The target is a NusB/RsmB/TIM44 domain-containing protein from a Candidatus Aminicenantes bacterium.

Target sequence: MFRIKYSREVALKLLYLIDANHIVDADPGELLQENAVFFKGLNDVESGYVFKILEQILASRNEIDEAISDRLIGWRFSRLNVIERNLLRLGVAESRFNDQRAVIIDDIVRMAKKYGDLDSFRIVNAVLDKVIP

Starting nanobody, numbered sequentially along the chain: QVQLQESGGGLVQPGGSLRLSCAASGRTSVYRYMSWFRQAPGKEREFVATARLSDGSTFYADSVQGRFTVSRDNAKNTVYLQMNSLKPEDTAVYYCAIGLGYGEEWGYSYWGQGTQVTVSS

Computed backbone of the complex, before any changes:
């Protein structure tokens, strides 16, 4: 059984942790070992999914952030809160290896409604619609 | 960082056997599976078989079940694919991969360069 929505939630939690603690040059394998508790409730397929998202973002953070920034109209990247920017990163990274664009965007918008500010889902939806081909 | 090196490919007649090897070096302790994939000309790469590194459990694609056996040598960080009763449709480049998940390509972090297996009369 593959709980892909739960895998996305675990990925967001890890991305939040990395961002909030200003972890810049993290090795994905070390992060996995240091944060093994987040993976404890995941089966191997789910753990691999979370780890792939993490690897994509850590390898390409600047490229991903630039792609997001290029699609912000009237808004600077630095004004995105931690939840908003990491949901956008998650969506961009996942889209590189999962072609179910609409499903990805819908689920990330759900998480923006759950964890973000009142209008976070609108910003996240608008940017992902433009940045994910 | 992990490096994977496949070996053991070659030309073999239908019904023959080959044994592929995949040696892993580098930081492998994070990963849970070492697996074999193959890609025939004009086809997408497909899962063949895997070994779970913690307990040696094995899983196989239906097309190879009963003919192929995956095994490992813990001391050498090496996984083997014993291929018996080979058929022309087994002709492909065979890839070794290591990752946290198995089956789907996205579950793997590192891939070898591949080794050619040709089954032809």
């Amino acid at each position: 059984m593959f709980r892909i929505k739960y895998s996305r939630e675990v990925a967001l939690k890890l991305l939040y942790l990395i961002d909030a603690n200003h972890i810049v040059d993290a090795d994905p394998g070390e992060l996995l070992q240091e944060n093994a508790v987040f993976f404890k409730g995941l089966n191997d397929v789910e753990s691999g999914y979370v780890f792939k998202i993490l690897e994509q973002i850590l390898a390409s953070r600047n490229e991903i952030d630039e792609a997001i920034s290029d699609r912000l109209i009237g808004w600077r990247f630095s004004r995105l809160n931690v939840i908003e920017r990491n949901l956008l990163r998650l969506g961009v990274a996942e889209s590189r290896f999962n072609d179910q664009r609409a499903v990805i965007i819908d689920d990330i918008v759900r998480m923006a409604k759950k964890y973000g500010d009142l209008d976070s889902f609108r910003i996240v939806n608008a940017v992902l619609d433009k940045v994910i081909p | 960082q992990v490096q994977l090196q496949e070996s053991g490919g070659g030309l073999v007649q239908p019904g023959g056997s080959l044994r592929l090897s995949c040696a892993a070096s580098g930081r492998t302790s994070v990963y849970r599976y070492m697996s074999w994939f193959r890609q025939a000309p004009g086809k997408e790469r497909e899962f063949v078989a895997t070994a779970r590194l913690s307990d040696g459990s094995t899983f196989y694609a239906d097309s190879v079940q009963g003919r192929f056996t995956v095994s490992r040598d813990n001391a050498k960080n090496t996984v083997y694919l014993q291929m018996n009763s080979l058929k022309p449709e087994d002709t492909a480049v065979y890839y070794c991969a290591i990752g946290l998940g198995y089956g789907e390509e996205w579950g793997y972090s590192y891939w070898g360069q591949g080794t050619q297996v040709t089954v032809s009369s």

All structures and binding changes described here were predicted by computer, and none was measured.

The first variant combined Y33F, R52K and W106Y. In the starting design, the initial incumbent, Y33 packed against and hydrogen-bonded to target D44, while R52 formed a salt bridge with it. W106, in CDR3, lay against target F2, V45, G48, Y49 and F97. Together, the mutations were predicted to impair binding severely, and the complex could not be modelled reliably. Although each was conservative, altering two partners of D44 and a large packing residue at once may have been too much.

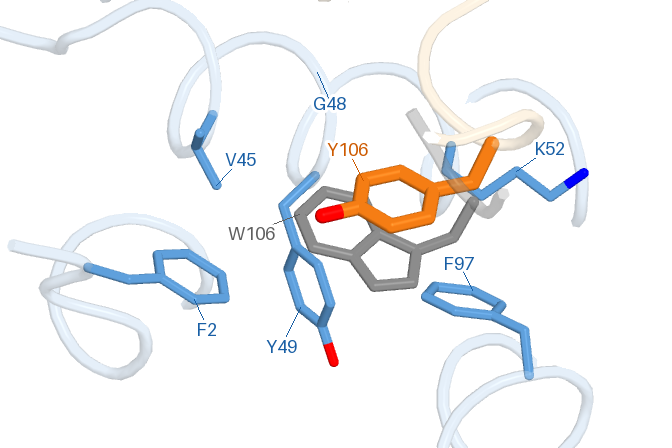
W106Y near target F2, Y49 and F97, with the old side chain in gray, the new one in orange and target residues in blue. Dashes in these pictures mark polar contacts in a single prediction; the text counts only contacts that most of the models share.

R27K, L100R and G101R came next. R27, in CDR1, formed salt bridges with target D27 and E30 and a hydrogen bond with Q33. In CDR3, L100 packed against target L32, S47, G48 and F51, and G101 grazed D44 and G48. Following these mutations, the modelled complex was much less stable, with no dependable orientation. A long, charged arginine was probably ill suited to the largely nonpolar site around position 100.

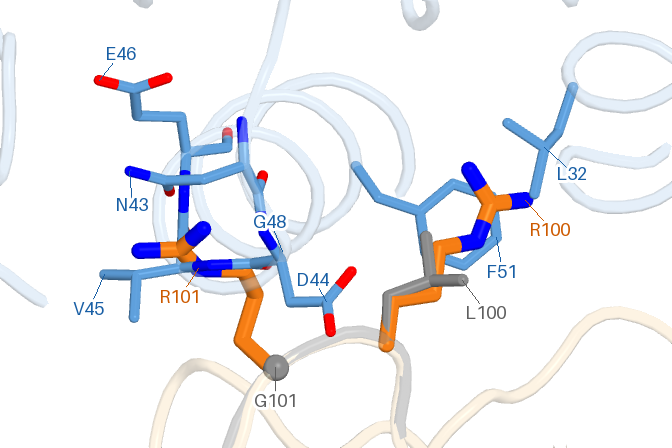
L100R and G101R overlaid on the incumbent's pose, near target L32, D44 and F51.

Y31K and Y108F changed two tyrosines, the first resting on target F51 and the second only brushing target K52. Predicted binding was worse than that of the incumbent, and the binder's placement was uncertain. Trading an aromatic contact for a flexible, charged chain seemed a likelier cost than removing a peripheral hydroxyl.

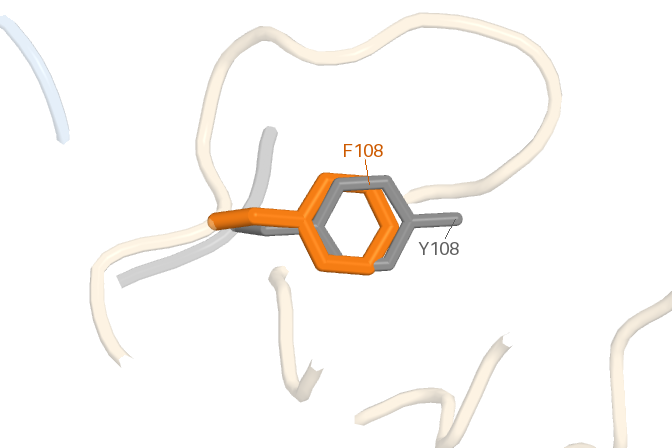
Y108F overlaid on the incumbent's pose, with no target residue close enough to be drawn.

R27L, Y31A and G101N replaced the arginine paired with target D27 and E30, the tyrosine on target F51 and the glycine beside target D44 and G48. When introduced into this binder, they greatly impaired computed binding and left no clear docking arrangement. Leucine cannot form salt bridges and alanine offers little packing surface, so CDR1 may have lost two holds together.

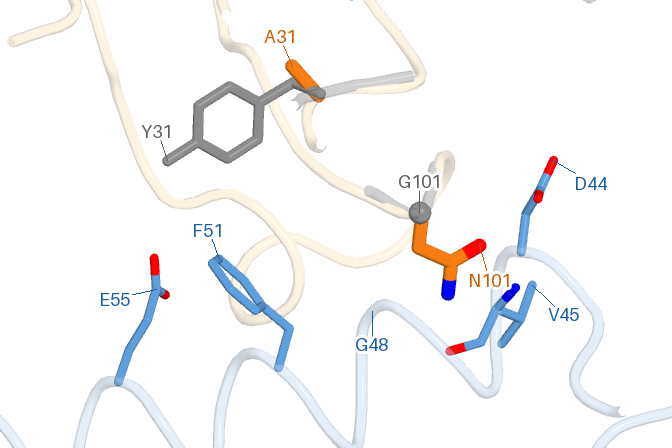
G101N and Y31A overlaid on the incumbent's pose, near target D44, G48 and F51.

R27I, Y31I and L100I put isoleucine at the position facing target D27 and E30 and at two positions packing on target F51. The complex was predicted to be less stable, and its geometry was unresolved. Added hydrophobicity presumably could not replace the charge of R27 or the flat ring of Y31.

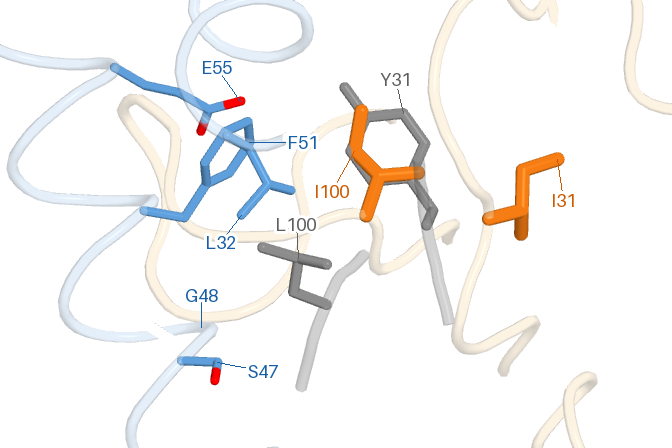
L100I and Y31I overlaid on the incumbent's pose, near target L32, F51 and E55.

The next variant carried V30K, R32L and S109A. In CDR1, V30 packed against target G29, L32 and Q33, and R32 formed a salt bridge with target D44. In CDR3, S109 hydrogen-bonded to target E55. Expected binding was far worse than the incumbent's, and no trustworthy complex emerged. The mutations put a charge at a packing position and removed two polar groups, any of which could have mattered.

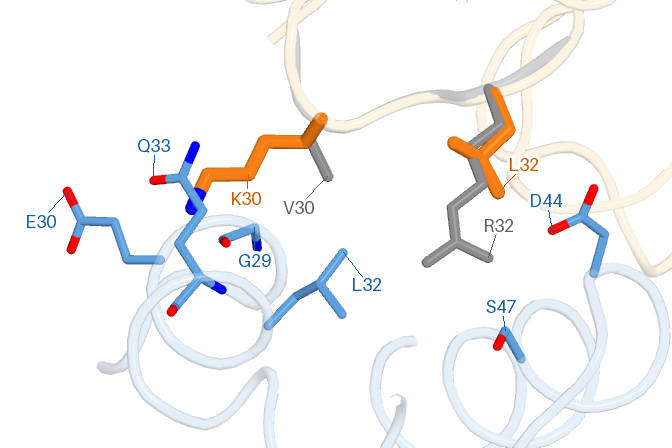
V30K and R32L overlaid on the incumbent's pose, near target L32, Q33 and D44.

Y31V, Y33F and S109I altered the binder's contacts with target F51, D44 and E55, respectively. They were predicted to impair binding, and the new contacts could not be established. All three removed a hydroxyl, but the smaller packing surface at 31 or an unpartnered target E55 might equally have explained the result.

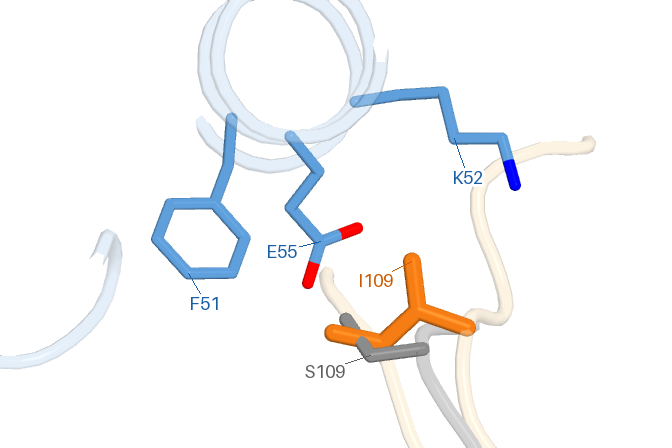
S109I overlaid on the incumbent's pose, near target F51, K52 and E55.

R27N and S109W changed the residues that engaged target D27 and E30 in one place and E55 in another. Following these mutations, the computed complex was far less stable and too uncertain for its contacts to be read. Asparagine lacks arginine's reach and charge, and tryptophan may have been too bulky to stand in for serine.

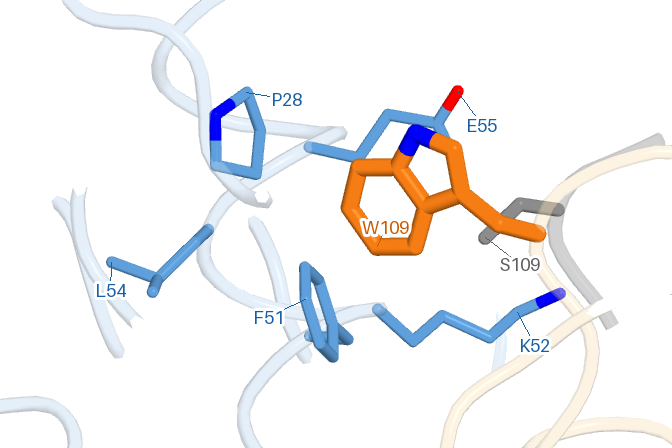
S109W near target F51, K52 and E55.

L100F, Y108H and S109D all fell in CDR3, where L100 sat against target L32 and F51, Y108 skimmed target K52 and S109 bonded to target E55. Modelled binding was much worse than that of the incumbent, with no well-defined interface. Aspartate would be expected to repel E55, and phenylalanine may have crowded the site that held leucine.

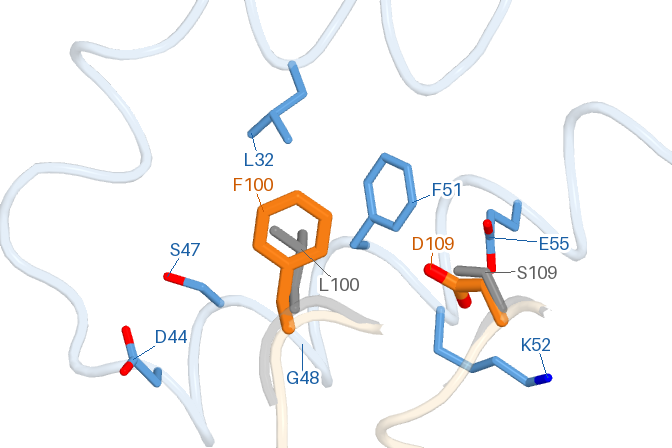
L100F and S109D overlaid on the incumbent's pose, near target L32, F51 and E55.

Y33F was then paired with Y108R, changing one tyrosine bonded to target D44 and another at the edge of target K52. The pair was predicted to impair binding sharply, and the binder could not be placed with confidence. Arginine may have been unfavorable beside the like-charged K52, although so light an original contact explained little.

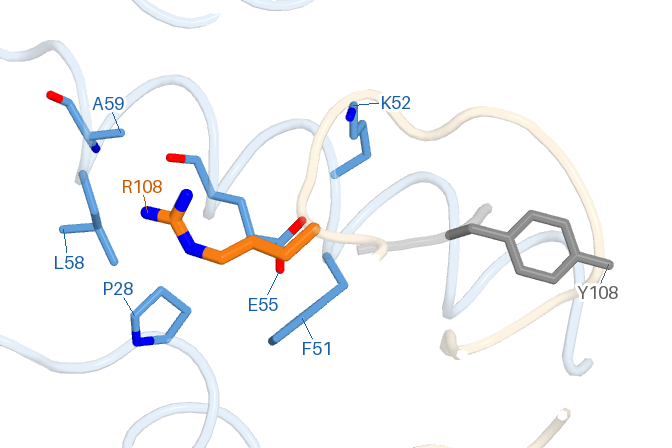
Y108R overlaid on the incumbent's pose, near target F51, K52 and E55.

Y31W and W106V enlarged the ring on target F51 and removed the one lying against target F2, Y49 and F97. Afterwards, the predicted complex was much less stable and its arrangement was in doubt. Valine was probably too short to span that aromatic cluster. Whether tryptophan was tolerated at 31 remained unknown.

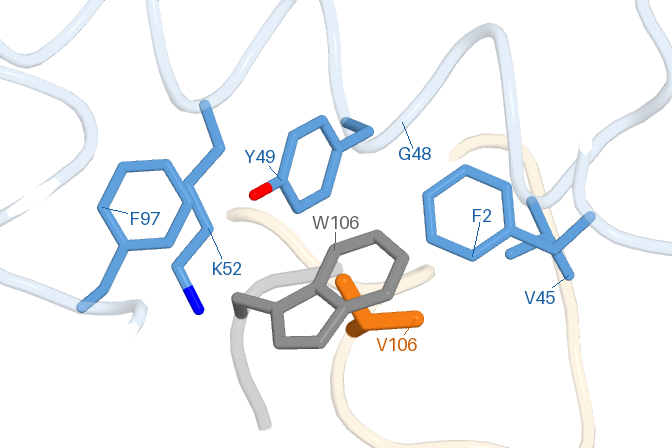
W106V near target F2, Y49 and F97.

S29A and W106Y changed a CDR1 serine that only grazed target Q33 and the tryptophan on the target's aromatic cluster. Predicted binding was better than that of the incumbent, and this variant took its place, carrying both mutations forward.

A29 made no persistent contact, while Y106 packed against target F2, Y49 and N98. Elsewhere, binder V30 gained packing on target F51, binder Y31 a hydrogen bond to target E55 and binder E104 packing on target V45. The salt bridge from binder R52 to target D44 was lost. The smaller ring may have let the loops settle differently while preserving aromatic packing, though its effect could not be separated from that of S29A. The first variant had also contained W106Y, so the accompanying mutations evidently mattered.

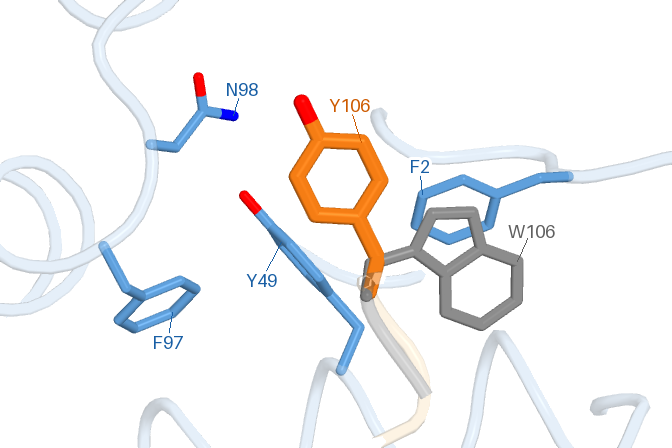
W106Y near target F2, Y49, F97 and N98, with the earlier binder overlaid on the variant's pose.

L100P, G101P and Y106L were made in this background. L100 still packed against target L32, S47, G48 and F51, G101 lightly touched target D44 and V45, and Y106 lay on target F2, Y49 and N98. The mutations greatly impaired predicted binding and yielded no credible pose. Consecutive prolines restrict the backbone and may have distorted CDR3, while leucine gave up the ring at 106.

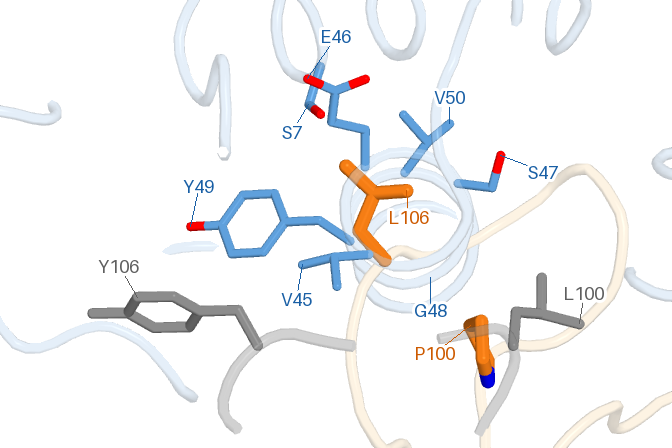
Y106L and L100P overlaid on the incumbent's pose, near target S47, G48 and Y49.

Another variant combined Y33F, L100V and G107A. Y33 packed against and hydrogen-bonded to target D44, L100 occupied the site between target L32 and F51, and G107, in CDR3, brushed target V45 and G48. Following these mutations, the modelled complex was much more stable, and all three passed into the new incumbent.

F33 kept the packing on target D44 without the hydrogen bond, V100 retained all of leucine's partners, and A107 made no lasting contact. Binder R52 regained its salt bridge to target D44, and binder Y102 now packed there too. Binder R32 exchanged its salt bridge with D44 for a hydrogen bond to target S47. The recently gained contacts of binder V30 with target F51 and binder Y31 with target E55 disappeared.

The compact valine may have seated more closely against the target helix, and alanine may have stiffened the loop, but no mutation could be credited alone. Y33F had appeared in three unsuccessful variants, which illustrated how a combination can conceal an acceptable substitution.

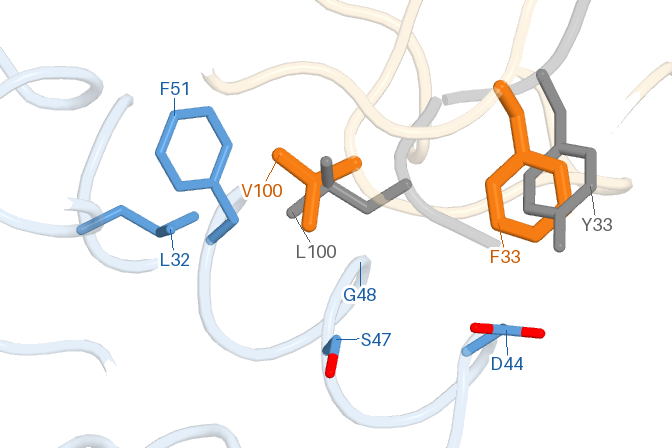
L100V and Y33F near target L32, D44, S47, G48 and F51.

R32Y, V100F and S109I replaced the hydrogen-bond partners of target S47 and E55 and the valine against target L32 and F51. Computed binding was far worse than that of the incumbent, and the interface could not be defined. As with L100F, the ring may have been too large for its site, and isoleucine again left no way to bond to E55.

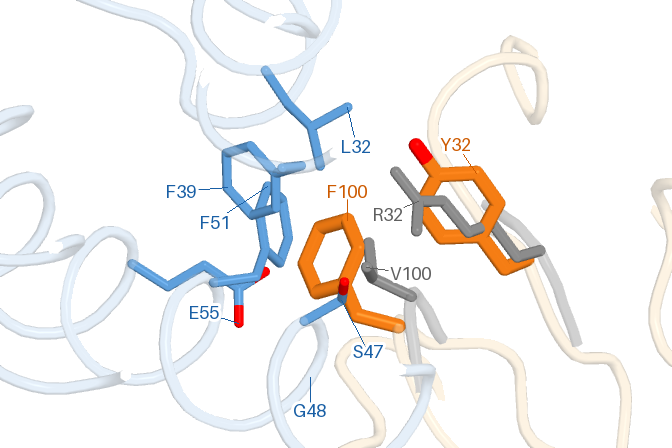
V100F and R32Y overlaid on the incumbent's pose, near target L32, S47 and F51.

R32K, R52Q and G101L changed the arginines engaging target S47 and D44 and the glycine skirting target D44 and G48. In this binder, they were predicted to impair binding severely, with no reliable model of the complex. Neutral glutamine could not keep the salt bridge, and leucine may have added bulk where the loop passed close to the target.

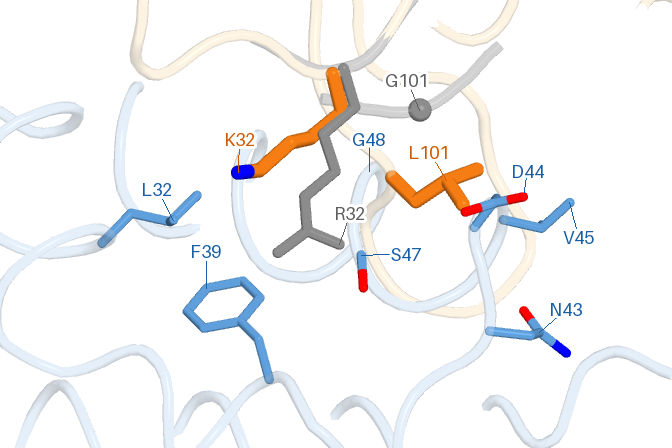
R32K and G101L overlaid on the incumbent's pose, near target D44, S47 and G48.

R52G and G101R removed the CDR2 arginine paired with target D44 and placed one at the glycine next to D44 and G48. The predicted complex was far less stable, and its orientation was unclear. The relocated charge apparently did not compensate. Because an earlier incumbent had managed without the R52 salt bridge, crowding at 101 or a more flexible CDR2 may have contributed.

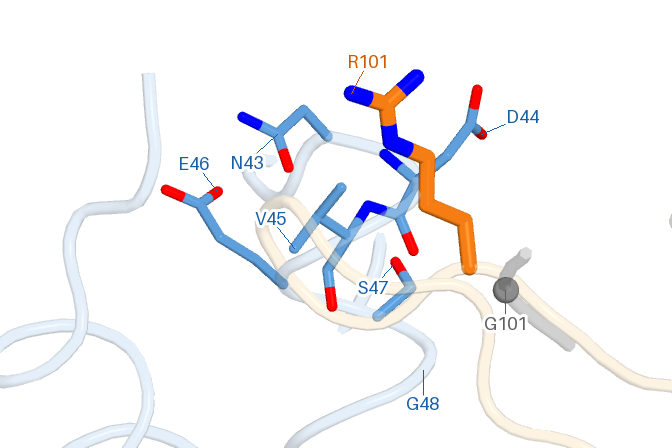
G101R overlaid on the incumbent's pose, near target D44, V45 and G48.

The best design overall carried S29A, Y33F, L100V, W106Y and G107A. It was predicted to bind far better than the starting nanobody, although confidence in its interface was only moderate.

Final sequence: QVQLQESGGGLVQPGGSLRLSCAASGRTAVYRFMSWFRQAPGKEREFVATARLSDGSTFYADSVQGRFTVSRDNAKNTVYLQMNSLKPEDTAVYYCAIGVGYGEEYAYSYWGQGTQVTVSS

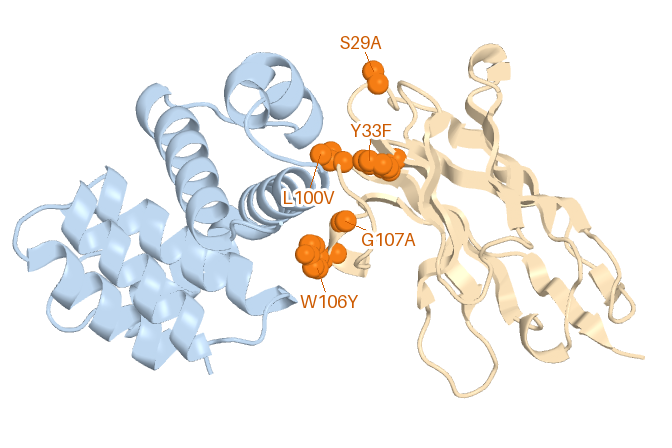
The whole final complex, with the target in pale blue, the binder in pale orange and the side chains that differ from the start as orange spheres.

The predictions favored a binder with compact nonpolar residues and aromatic rings against the target's helices. Binder V100 covered target L32, S47, G48 and F51, flanked by binder V30 on target G29, L32 and Q33 and binder Y31 on target F51. Position 106 appeared to need a ring, and in the final model its tyrosine lay against target Y49, K52 and F97. Binder F33 and Y102 packed against target D44.

Around this packing, the models favored arginines at binder positions 27 and 52 to pair with target E30 and D44, an arginine at 32 to bond to target S47, and a small hydrogen-bond donor, serine, at 109 for target E55. Glycine remained the preferred residue at 101.

The predictions argued against charged, aromatic or proline residues at binder position 100, aliphatic residues at 106, any side chain tried at 101, and bulk or negative charge at 109. They also disfavored replacing Y31 or the three arginines. Since every variant carried several mutations, these preferences were inferences from combinations rather than rules established for single residues.